# Substitutions in a minibinder against a Planctomycetota CYTH domain-containing protein

The starting design was an 84-residue minibinder that sat along an exposed strand of its target, a CYTH domain-containing protein from Planctomycetota. All structures and effects on binding described here were predicted by computation, not measured in a laboratory.

Target: MSAEIERVYLLRALPTPLPHGEVWRIDQGYLPLAPVAPYQLEGRLRRITHSDGSIEHIHTIKSGIGLVRQEIERSIDPETFAREWPRTIGRRLEKVRTRISVGDRLWEIDQFTQIPLVLAECELPSTDAPLDIPDWLAPFIVREVTEEPAFRNAELALRSGLLTGQ

Starting design: GKFKFNINLPLEGITREDVAVILLMMLYLLGEPIEDDEDKKLFEKYVDNTYKYLKRKAKGMTLEEFKRELEKAAEKFLEARAAR

Predicted complex (target, then binder):
């Protein structure tokens, strides 16, 4: 059983043409967590607005310790989301995610709405798994940024908060 | 609501620390973080008991049964804390 593994690419622009895929509008924010020694947890709230107008609210916790990084999440009701959302001020991002299936791979193309940034992500079953870049995507790739801390969503949320005052 | 787990462990290789972290993550998602030393001591007891049980049973346990046992352990801890 391998860890959840992603490759992340910086794009110069949203691909045109973009293949059909499920579109999500994402509003996301990071909670201040007190560390529980020896553990360090990262809390995240996400609102997903689907193309049909339906809305999901998700609370996710990630761990950076242990055998493999673990992620647990729970759907929460809108009242809980609204009560907790103010705690994310200064650490928020907004993006439109297009989810495109290519063979057995899922590509997620994230166009951030508050900063001039487009990322492509693909989850892999292992670090060694081959990944073919689709023809519709390849011309738009600037470089792989998988290991660059500045492109982690928590860092992007902080940057977006600084730029927007949100 | 139910928890969704993105946990990539070999169940037979689970450590006490893995159990402790997962239970803490569940408590946080439930809005019930551990904030004092007495609750931490009780929590550590539940971590120990849960780890020992899972270690004995992991060979014959599906991932879904494993997740269910962790959910039960978190619930039992919260019941014990509330009864104190």
């Amino acid at each position: 059983m391998s860890a959840e593994i992603e490759r992340v690419y910086l794009l110069r622009a949203l691909p045109t043409p973009l293949p059909h895929g499920e579109v999500w509008r994402i509003d996301q924010g990071y909670l201040p967590l007190a560390p529980v020694a020896p553990y360090q947890l990262e809390g995240r709230l996400r609102r997903i607005t689907h193309s049909d107008g339906s809305i999901e609210h998700i609370h996710t916790i990630k761990s950076g310790i242990g055998l493999v990084r673990q992620e647990i999440e729970r759907s929460i009701d809108p009242e809980t989301f609204a009560r907790e959302w103010p705690r994310t001020i200064g650490r928020r991002l907004e993006k439109v995610r297009t989810r495109i299936s290519v063979g057995d791979r899922l590509w997620e193309i994230d166009q951030f709405t508050q900063i001039p940034l487009v990322l492509a992500e693909c989850e892999l079953p292992s670090t060694d798994a081959p990944l073919d870049i689709p023809d519709w995507l390849a011309p738009f790739i600037v470089r792989e940024v998988t290991e660059e801390p500045a492109f982690r969503n928590a860092e992007l949320a902080l940057r977006s908060g600084l730029l927007t005052g949100q | 609501g139910k928890f969704k787990f993105n946990i990539n462990l070999p169940l037979e290789g689970i450590t006490r620390e893995d159990v402790a972290v997962i239970l803490l993550m569940m408590l946080y998602l439930l809005g019930e973080p551990i904030e004092d030393d007495e609750d931490k001591k009780l929590f550590e007891k539940y971590v120990d008991n849960t780890y020992k049980y899972l270690k004995r049973k992991a060979k014959g346990m599906t991932l879904e049964e494993f997740k269910r046992e962790l959910e039960k352990a978190a619930e039992k801890f919260l019941e014990a804390r509330a009864a104190r």

The binder's first strand paired with the target's through backbone hydrogen bonds, Lys4 to target Glu73 and Asn6 to target Glu71, while binder Phe3 and Phe5 lay against target Ile72. From the binder's first helix, Met25, Tyr28 and Leu29 covered the sheet around target Ile61, and Glu17, Val21 and Leu24 met target Tyr39. Each variant was made from, and compared with, the best design so far, called the incumbent.

1. The thing to know about K2Y/N6Q/N8F/L30E is that it weakened the predicted interaction. Binder Asn6 had hydrogen-bonded to target Glu71 and loop residue Asn8 had touched target Ser2, while the other replaced residues were peripheral. The variant could not be placed reliably, leaving the cause unresolved.

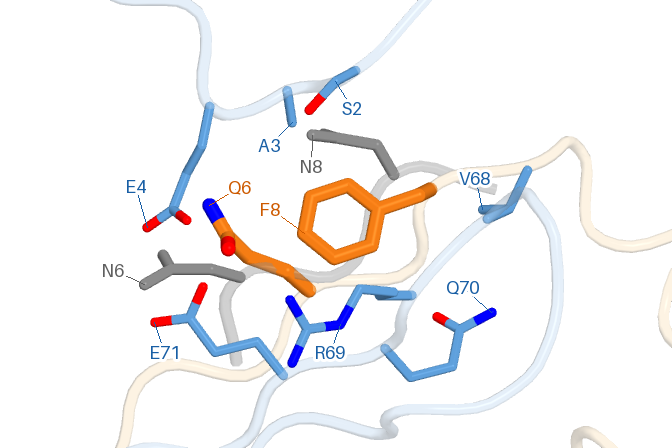
N8F and N6Q are shown near target Ser2, Gln70 and Glu71, with old side chains gray, new ones orange and target residues blue. Each close-up shows one of several predicted models, with close polar atoms joined by dashes; the text counts only contacts that most of the models share.

2. Following N8Q/L9I/A20G/V21T, the binder was predicted to bind more strongly. In its loop, Gln8 reached target Ile5 instead of Ser2, and Ile9 settled more closely against target Gln70. In its helix, Gly20 stayed marginal and Thr21 eased away from target Tyr39, while Leu24 gained target Leu41. No single substitution could be credited, and all were carried forward.

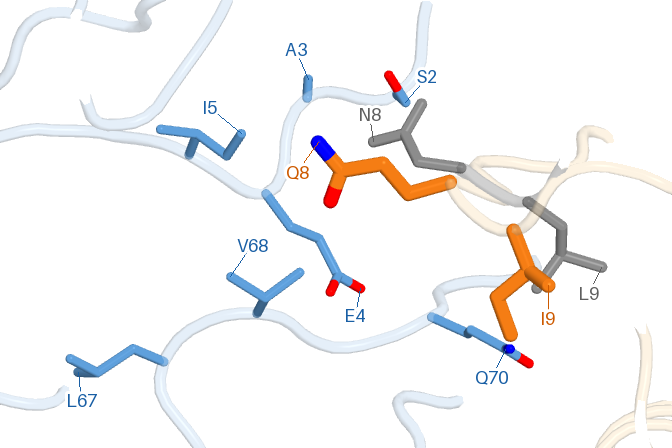
N8Q and L9I are shown with target Ser2, Ile5 and Gln70.

3. Introduced into the incumbent, M26L produced a large gain in predicted binding and was retained. Binder Met26, in the first helix, had only grazed target Ile72, whereas Leu26 rested against it. The branched, less flexible leucine probably fitted this hydrophobic spot better. Binder Ile7 also gained a backbone hydrogen bond to target Ser2.

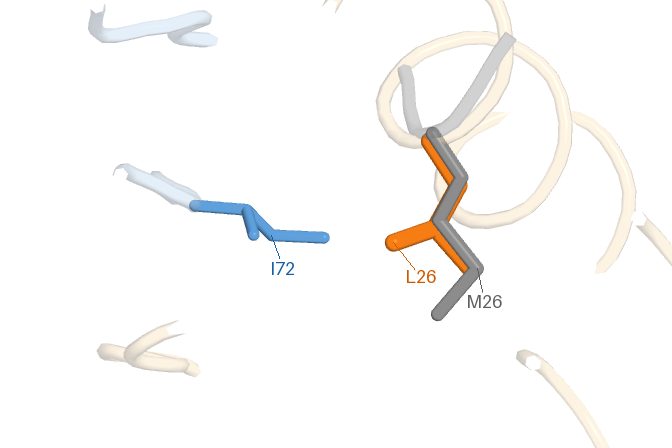
M26L is shown beside target Ile72.

4. With K4N/E17Y/D18S/G20L, the design ranked far below the incumbent as a predicted binder. Binder Lys4 had paired with and leaned against target Glu73, whereas the replaced helix residues had made little or no contact. No dependable binding mode emerged to show which change mattered.

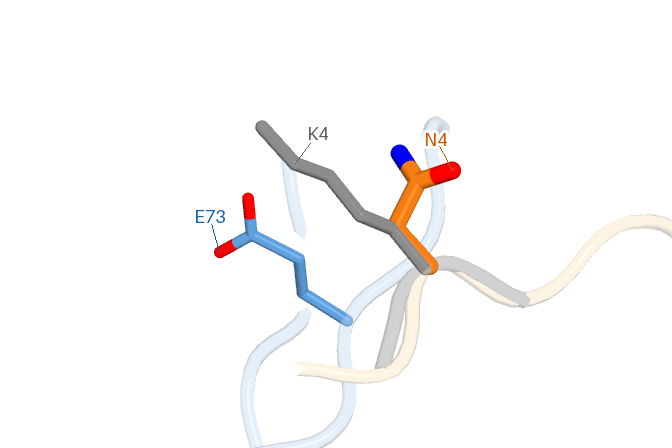
K4N is shown beside target Glu73.

5. The Q8W/I9N/M25S/Y28W substitutions greatly reduced predicted affinity. Binder Met25 had spanned the sheet from target Leu41 to Ile72, but Ser25 reached only Ile61. Trp28 lacked the tyrosine's hydrogen bond to the backbone of target Ala34, and Asn9 left target Gln70. Trp8 found new neighbors, but the lost nonpolar coverage plausibly outweighed them.

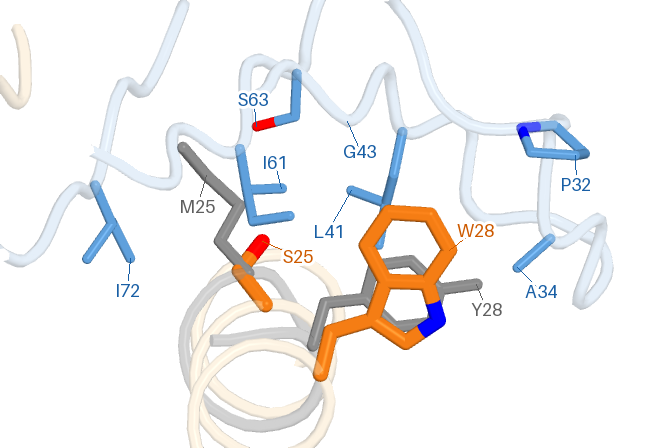
Y28W and M25S are shown with target Ala34, Leu41, Ile61 and Ile72.

6. The main point about L11P/I34F was that it strengthened the modelled interaction, and both changes were kept. The binder's loop residue Phe34 lay against target Val36, which Ile34 had only brushed, and Gln8 gained a hydrogen bond to target Gln70, although hydrogen bonds elsewhere were lost. Position 11 made no lasting contact before or after. The aromatic ring's reach or a stiffer proline loop may have helped.

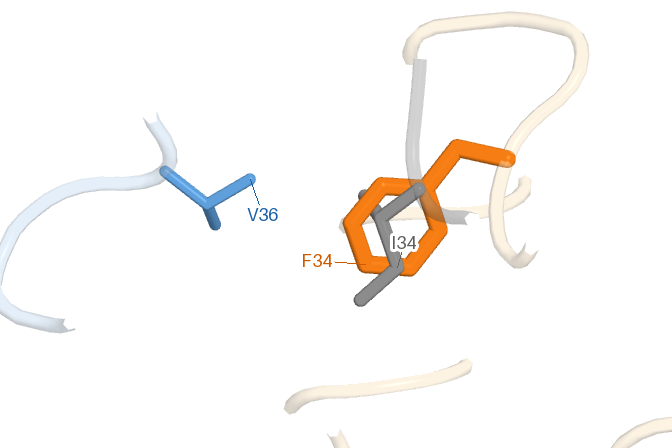
I34F is shown beside target Val36.

7. Following K67A, the binder was expected to bind about as strongly as before, so the incumbent stayed. Lys67, in the binder's third helix, had only skimmed target Met1, and losing that contact apparently cost little.

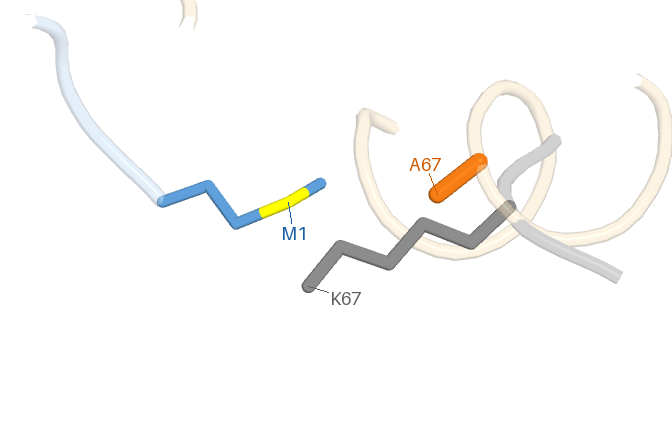
K67A is shown near target Met1.

8. Introduced into the incumbent, Q8N/L26I produced no net change in predicted binding and was not adopted. Binder Asn8 touched target Ala3 but lost the hydrogen bond to target Gln70, and Ile26 drew back from target Ile72. The contacts did not explain why these losses were tolerated.

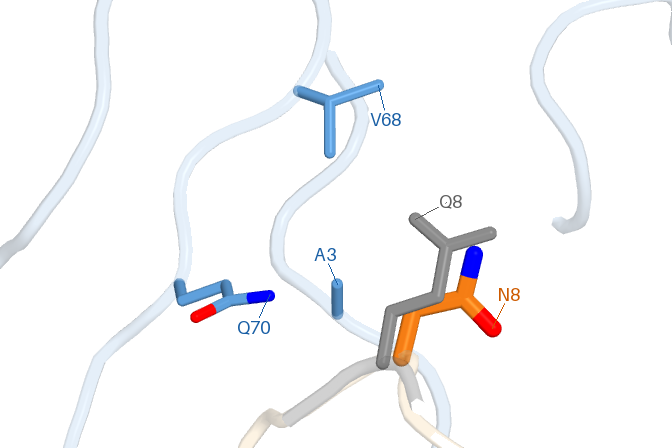
Q8N is shown with target Ala3, Val68 and Gln70.

9. With F3E/N6Q, the design fell far below the incumbent in predicted binding. Binder Glu3 remained beside target Arg74 but lost the phenylalanine's contact with Ile72. Gln6 kept its backbone pairing with target Glu71 but lay less closely against it. Putting a charge where a ring had covered Ile72 was a plausible cause, though N6Q was never tested alone.

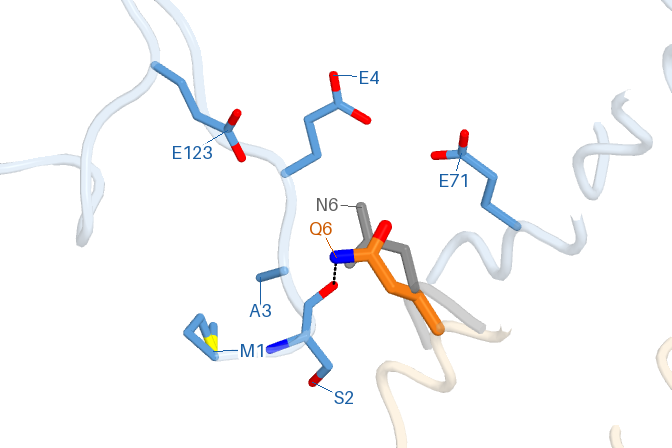
N6Q is shown with target Glu4, Glu71 and Glu123.

10. The L29Y substitution sharply reduced predicted affinity. Leu29, in the binder's first helix, had nestled among target His59, Thr60, Ile61, Ile72 and Arg74, whereas Tyr29 retained only Ile72 and Arg74. The ring was probably too bulky for this site, and a new salt bridge from binder Lys4 to target Glu4 did not compensate.

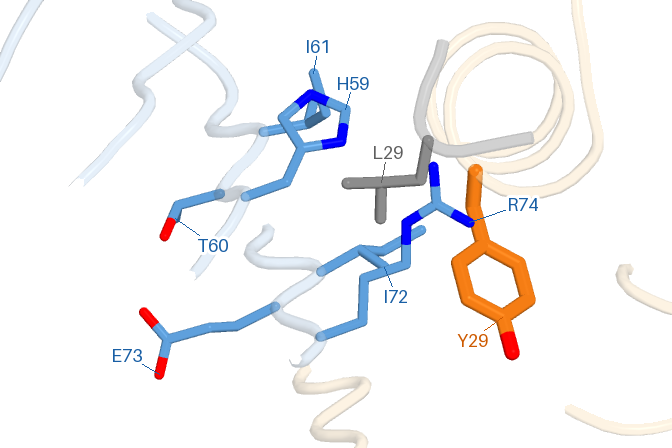
L29Y is shown among target His59, Thr60, Ile61, Ile72 and Arg74.

11. The notable thing about F5M/N6H/E17V/T21W was that it weakened the computed interaction. Binder Met5 and His6 preserved the strand's contacts, but Val17 lost target Pro38. Trp21 spread over target Tyr39, Gln40, Leu41 and Ser63, while binder Met25 lost Ser63. The tryptophan may have crowded its neighbor, but its effect was not isolated.

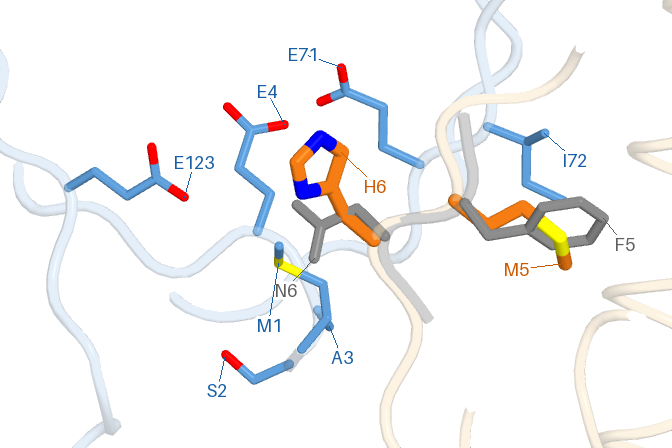
N6H and F5M are shown with target Glu71 and Ile72.

12. Following F43W, the binder was predicted to bind more weakly. Phe43, in its second helix, had rested against target Tyr39, whereas Trp43 made no lasting contact. The larger ring presumably could not take the same position, and binder Thr21 moving closer to Tyr39 did not make up the loss.

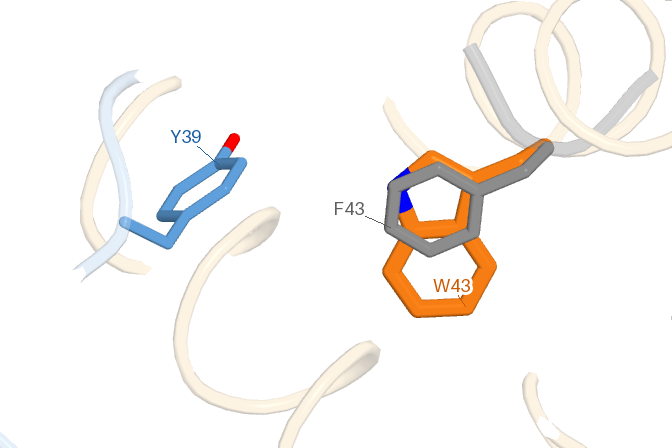
F43W is shown near target Tyr39.

13. Introduced into the incumbent, Q8E left predicted binding essentially unchanged and was not kept. Binder Glu8 preserved the hydrogen bond to target Gln70 and also touched Ala3. That bond involved backbone, which may explain why the new charge mattered little.

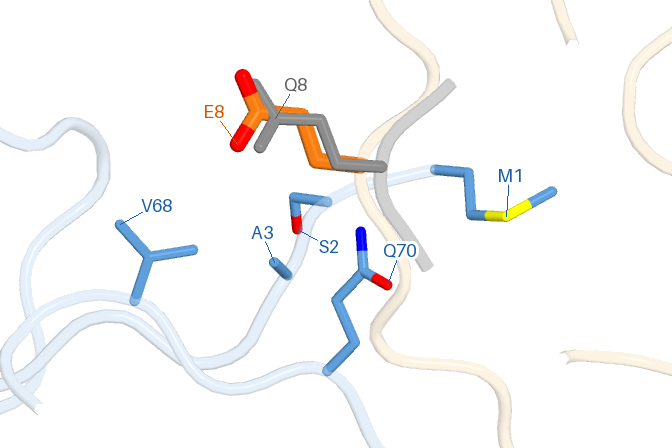
Q8E is shown with target Ala3 and Gln70.

14. With Y28D/L30M, the design was predicted to rank far below the incumbent. Binder Tyr28 had contacted target Leu33, Leu41 and Ile61 and hydrogen-bonded to the backbone of Ala34, but Asp28 kept only Ile61. Position 30 stayed marginal, so the short, charged aspartate in a hydrophobic site was the likelier cause.

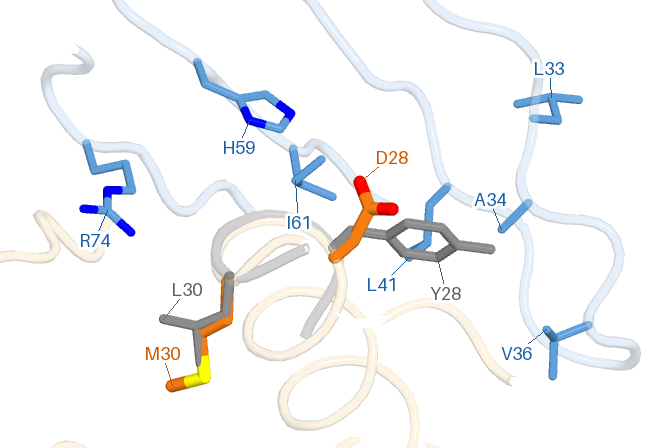
Y28D and L30M are shown with target Leu33, Ala34, Leu41, Ile61 and Arg74.

15. The K4H/F34Y substitutions reduced predicted affinity. Binder His4 kept the backbone pairing with target Glu73 but lost the lysine's close side-chain contact, while Tyr34 still met target Val36. Removing a positive charge beside the glutamate may have been responsible, although the added hydroxyl could not be excluded.

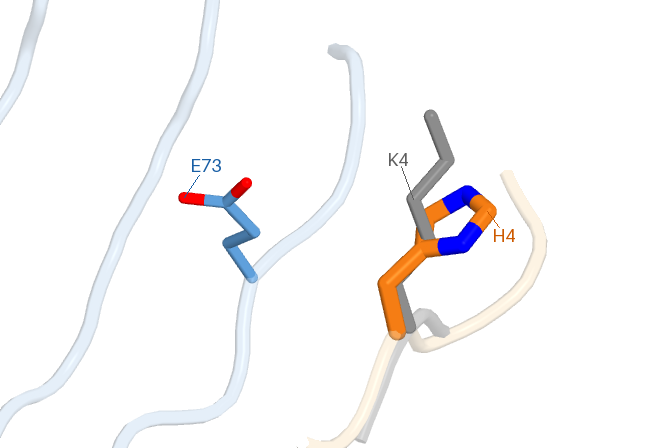
K4H is shown beside target Glu73.

16. The thing to note about L63I was that it left the predicted interaction much as it was, and the incumbent stood. Either side chain in the binder's third helix touched target Met1, suggesting that this edge accepted both aliphatic shapes.

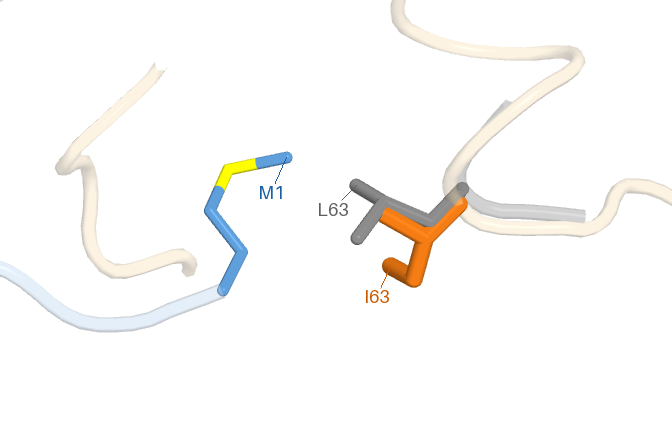
L63I is shown beside target Met1.

17. Following F3V/E17D/E44A/L63F, the binder was expected to bind more weakly. Binder Val3 only grazed target Ile72 and Arg74, Asp17 lost target Pro38, Ala44 left target Tyr39, and Phe63 left target Met1. Contact thinned at every substituted position, so the loss may have been shared.

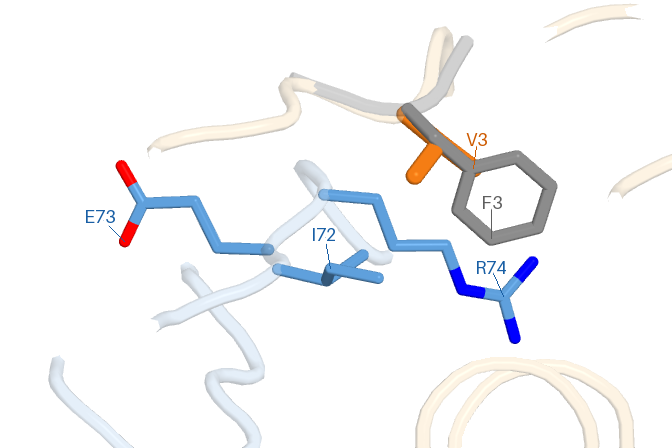
F3V is shown with target Ile72, Glu73 and Arg74.

18. Introduced into the incumbent, K4S/Y28D/L29Q/F43Y produced a large loss in predicted binding, and the variant had no reliable placement. The replaced binder residues had contacted target Glu73, the patch around Ile61, and Tyr39. Polar replacements for Tyr28 and Leu29 probably suited that patch poorly, though no change was isolated.

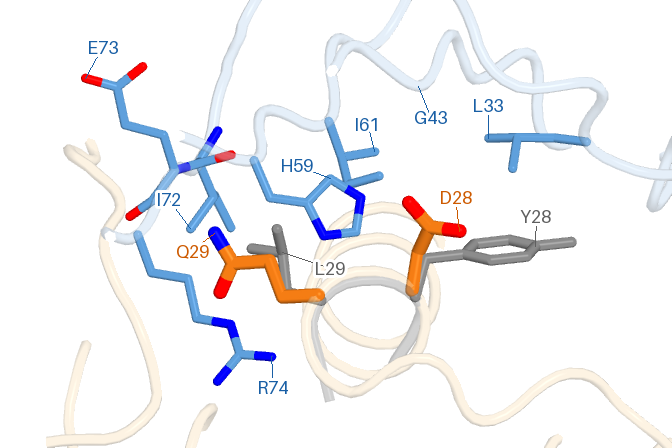
Y28D and L29Q are shown laid onto the incumbent's pose, with target Leu33, His59, Ile61 and Ile72.

The best design overall was variant 6, which carried N8Q/L9I/L11P/A20G/V21T/M26L/I34F. It was predicted to bind far better than the starting design, and its interface was modelled with confidence.

Final design: GKFKFNIQIPPEGITREDVGTILLMLLYLLGEPFEDDEDKKLFEKYVDNTYKYLKRKAKGMTLEEFKRELEKAAEKFLEARAAR

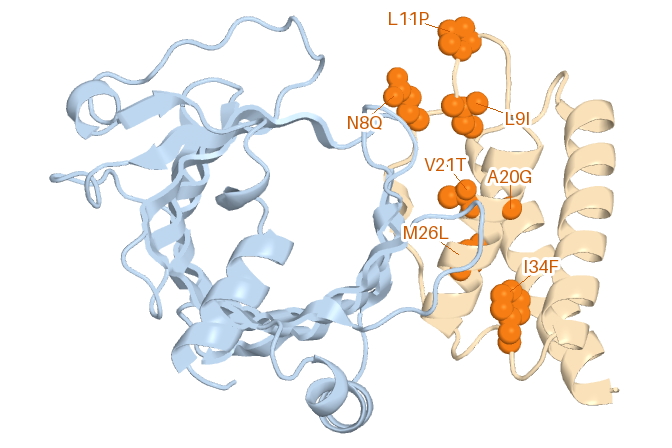
The final complex is shown with the target pale blue, the binder pale orange and side chains that differ from the start as orange spheres.

The predictions favored a binder that paired its strand with target Glu71 and Glu73 through Asn6 and Lys4, and covered the neighboring hydrophobic surface with closely fitting side chains. Binder Phe3, Phe5 and Leu26 met target Ile72, Met25 and Leu29 spanned the sheet, and Tyr28 combined nonpolar contact with a hydrogen bond to target Ala34. On the loops, binder Phe34 and Phe43 covered target Val36 and Tyr39, and binder Glu32 formed an untested salt bridge with target Arg87. The clearest single-substitution evidence favored leucine over methionine at binder position 26, leucine over tyrosine at 29, and phenylalanine over tryptophan at 43. Binder positions 8, 63 and 67 tolerated modest changes. The predictions disfavored oversized rings at 29 and 43 and, on evidence from combined substitutions, small or charged residues at 3, 25 and 28 and replacement of Lys4.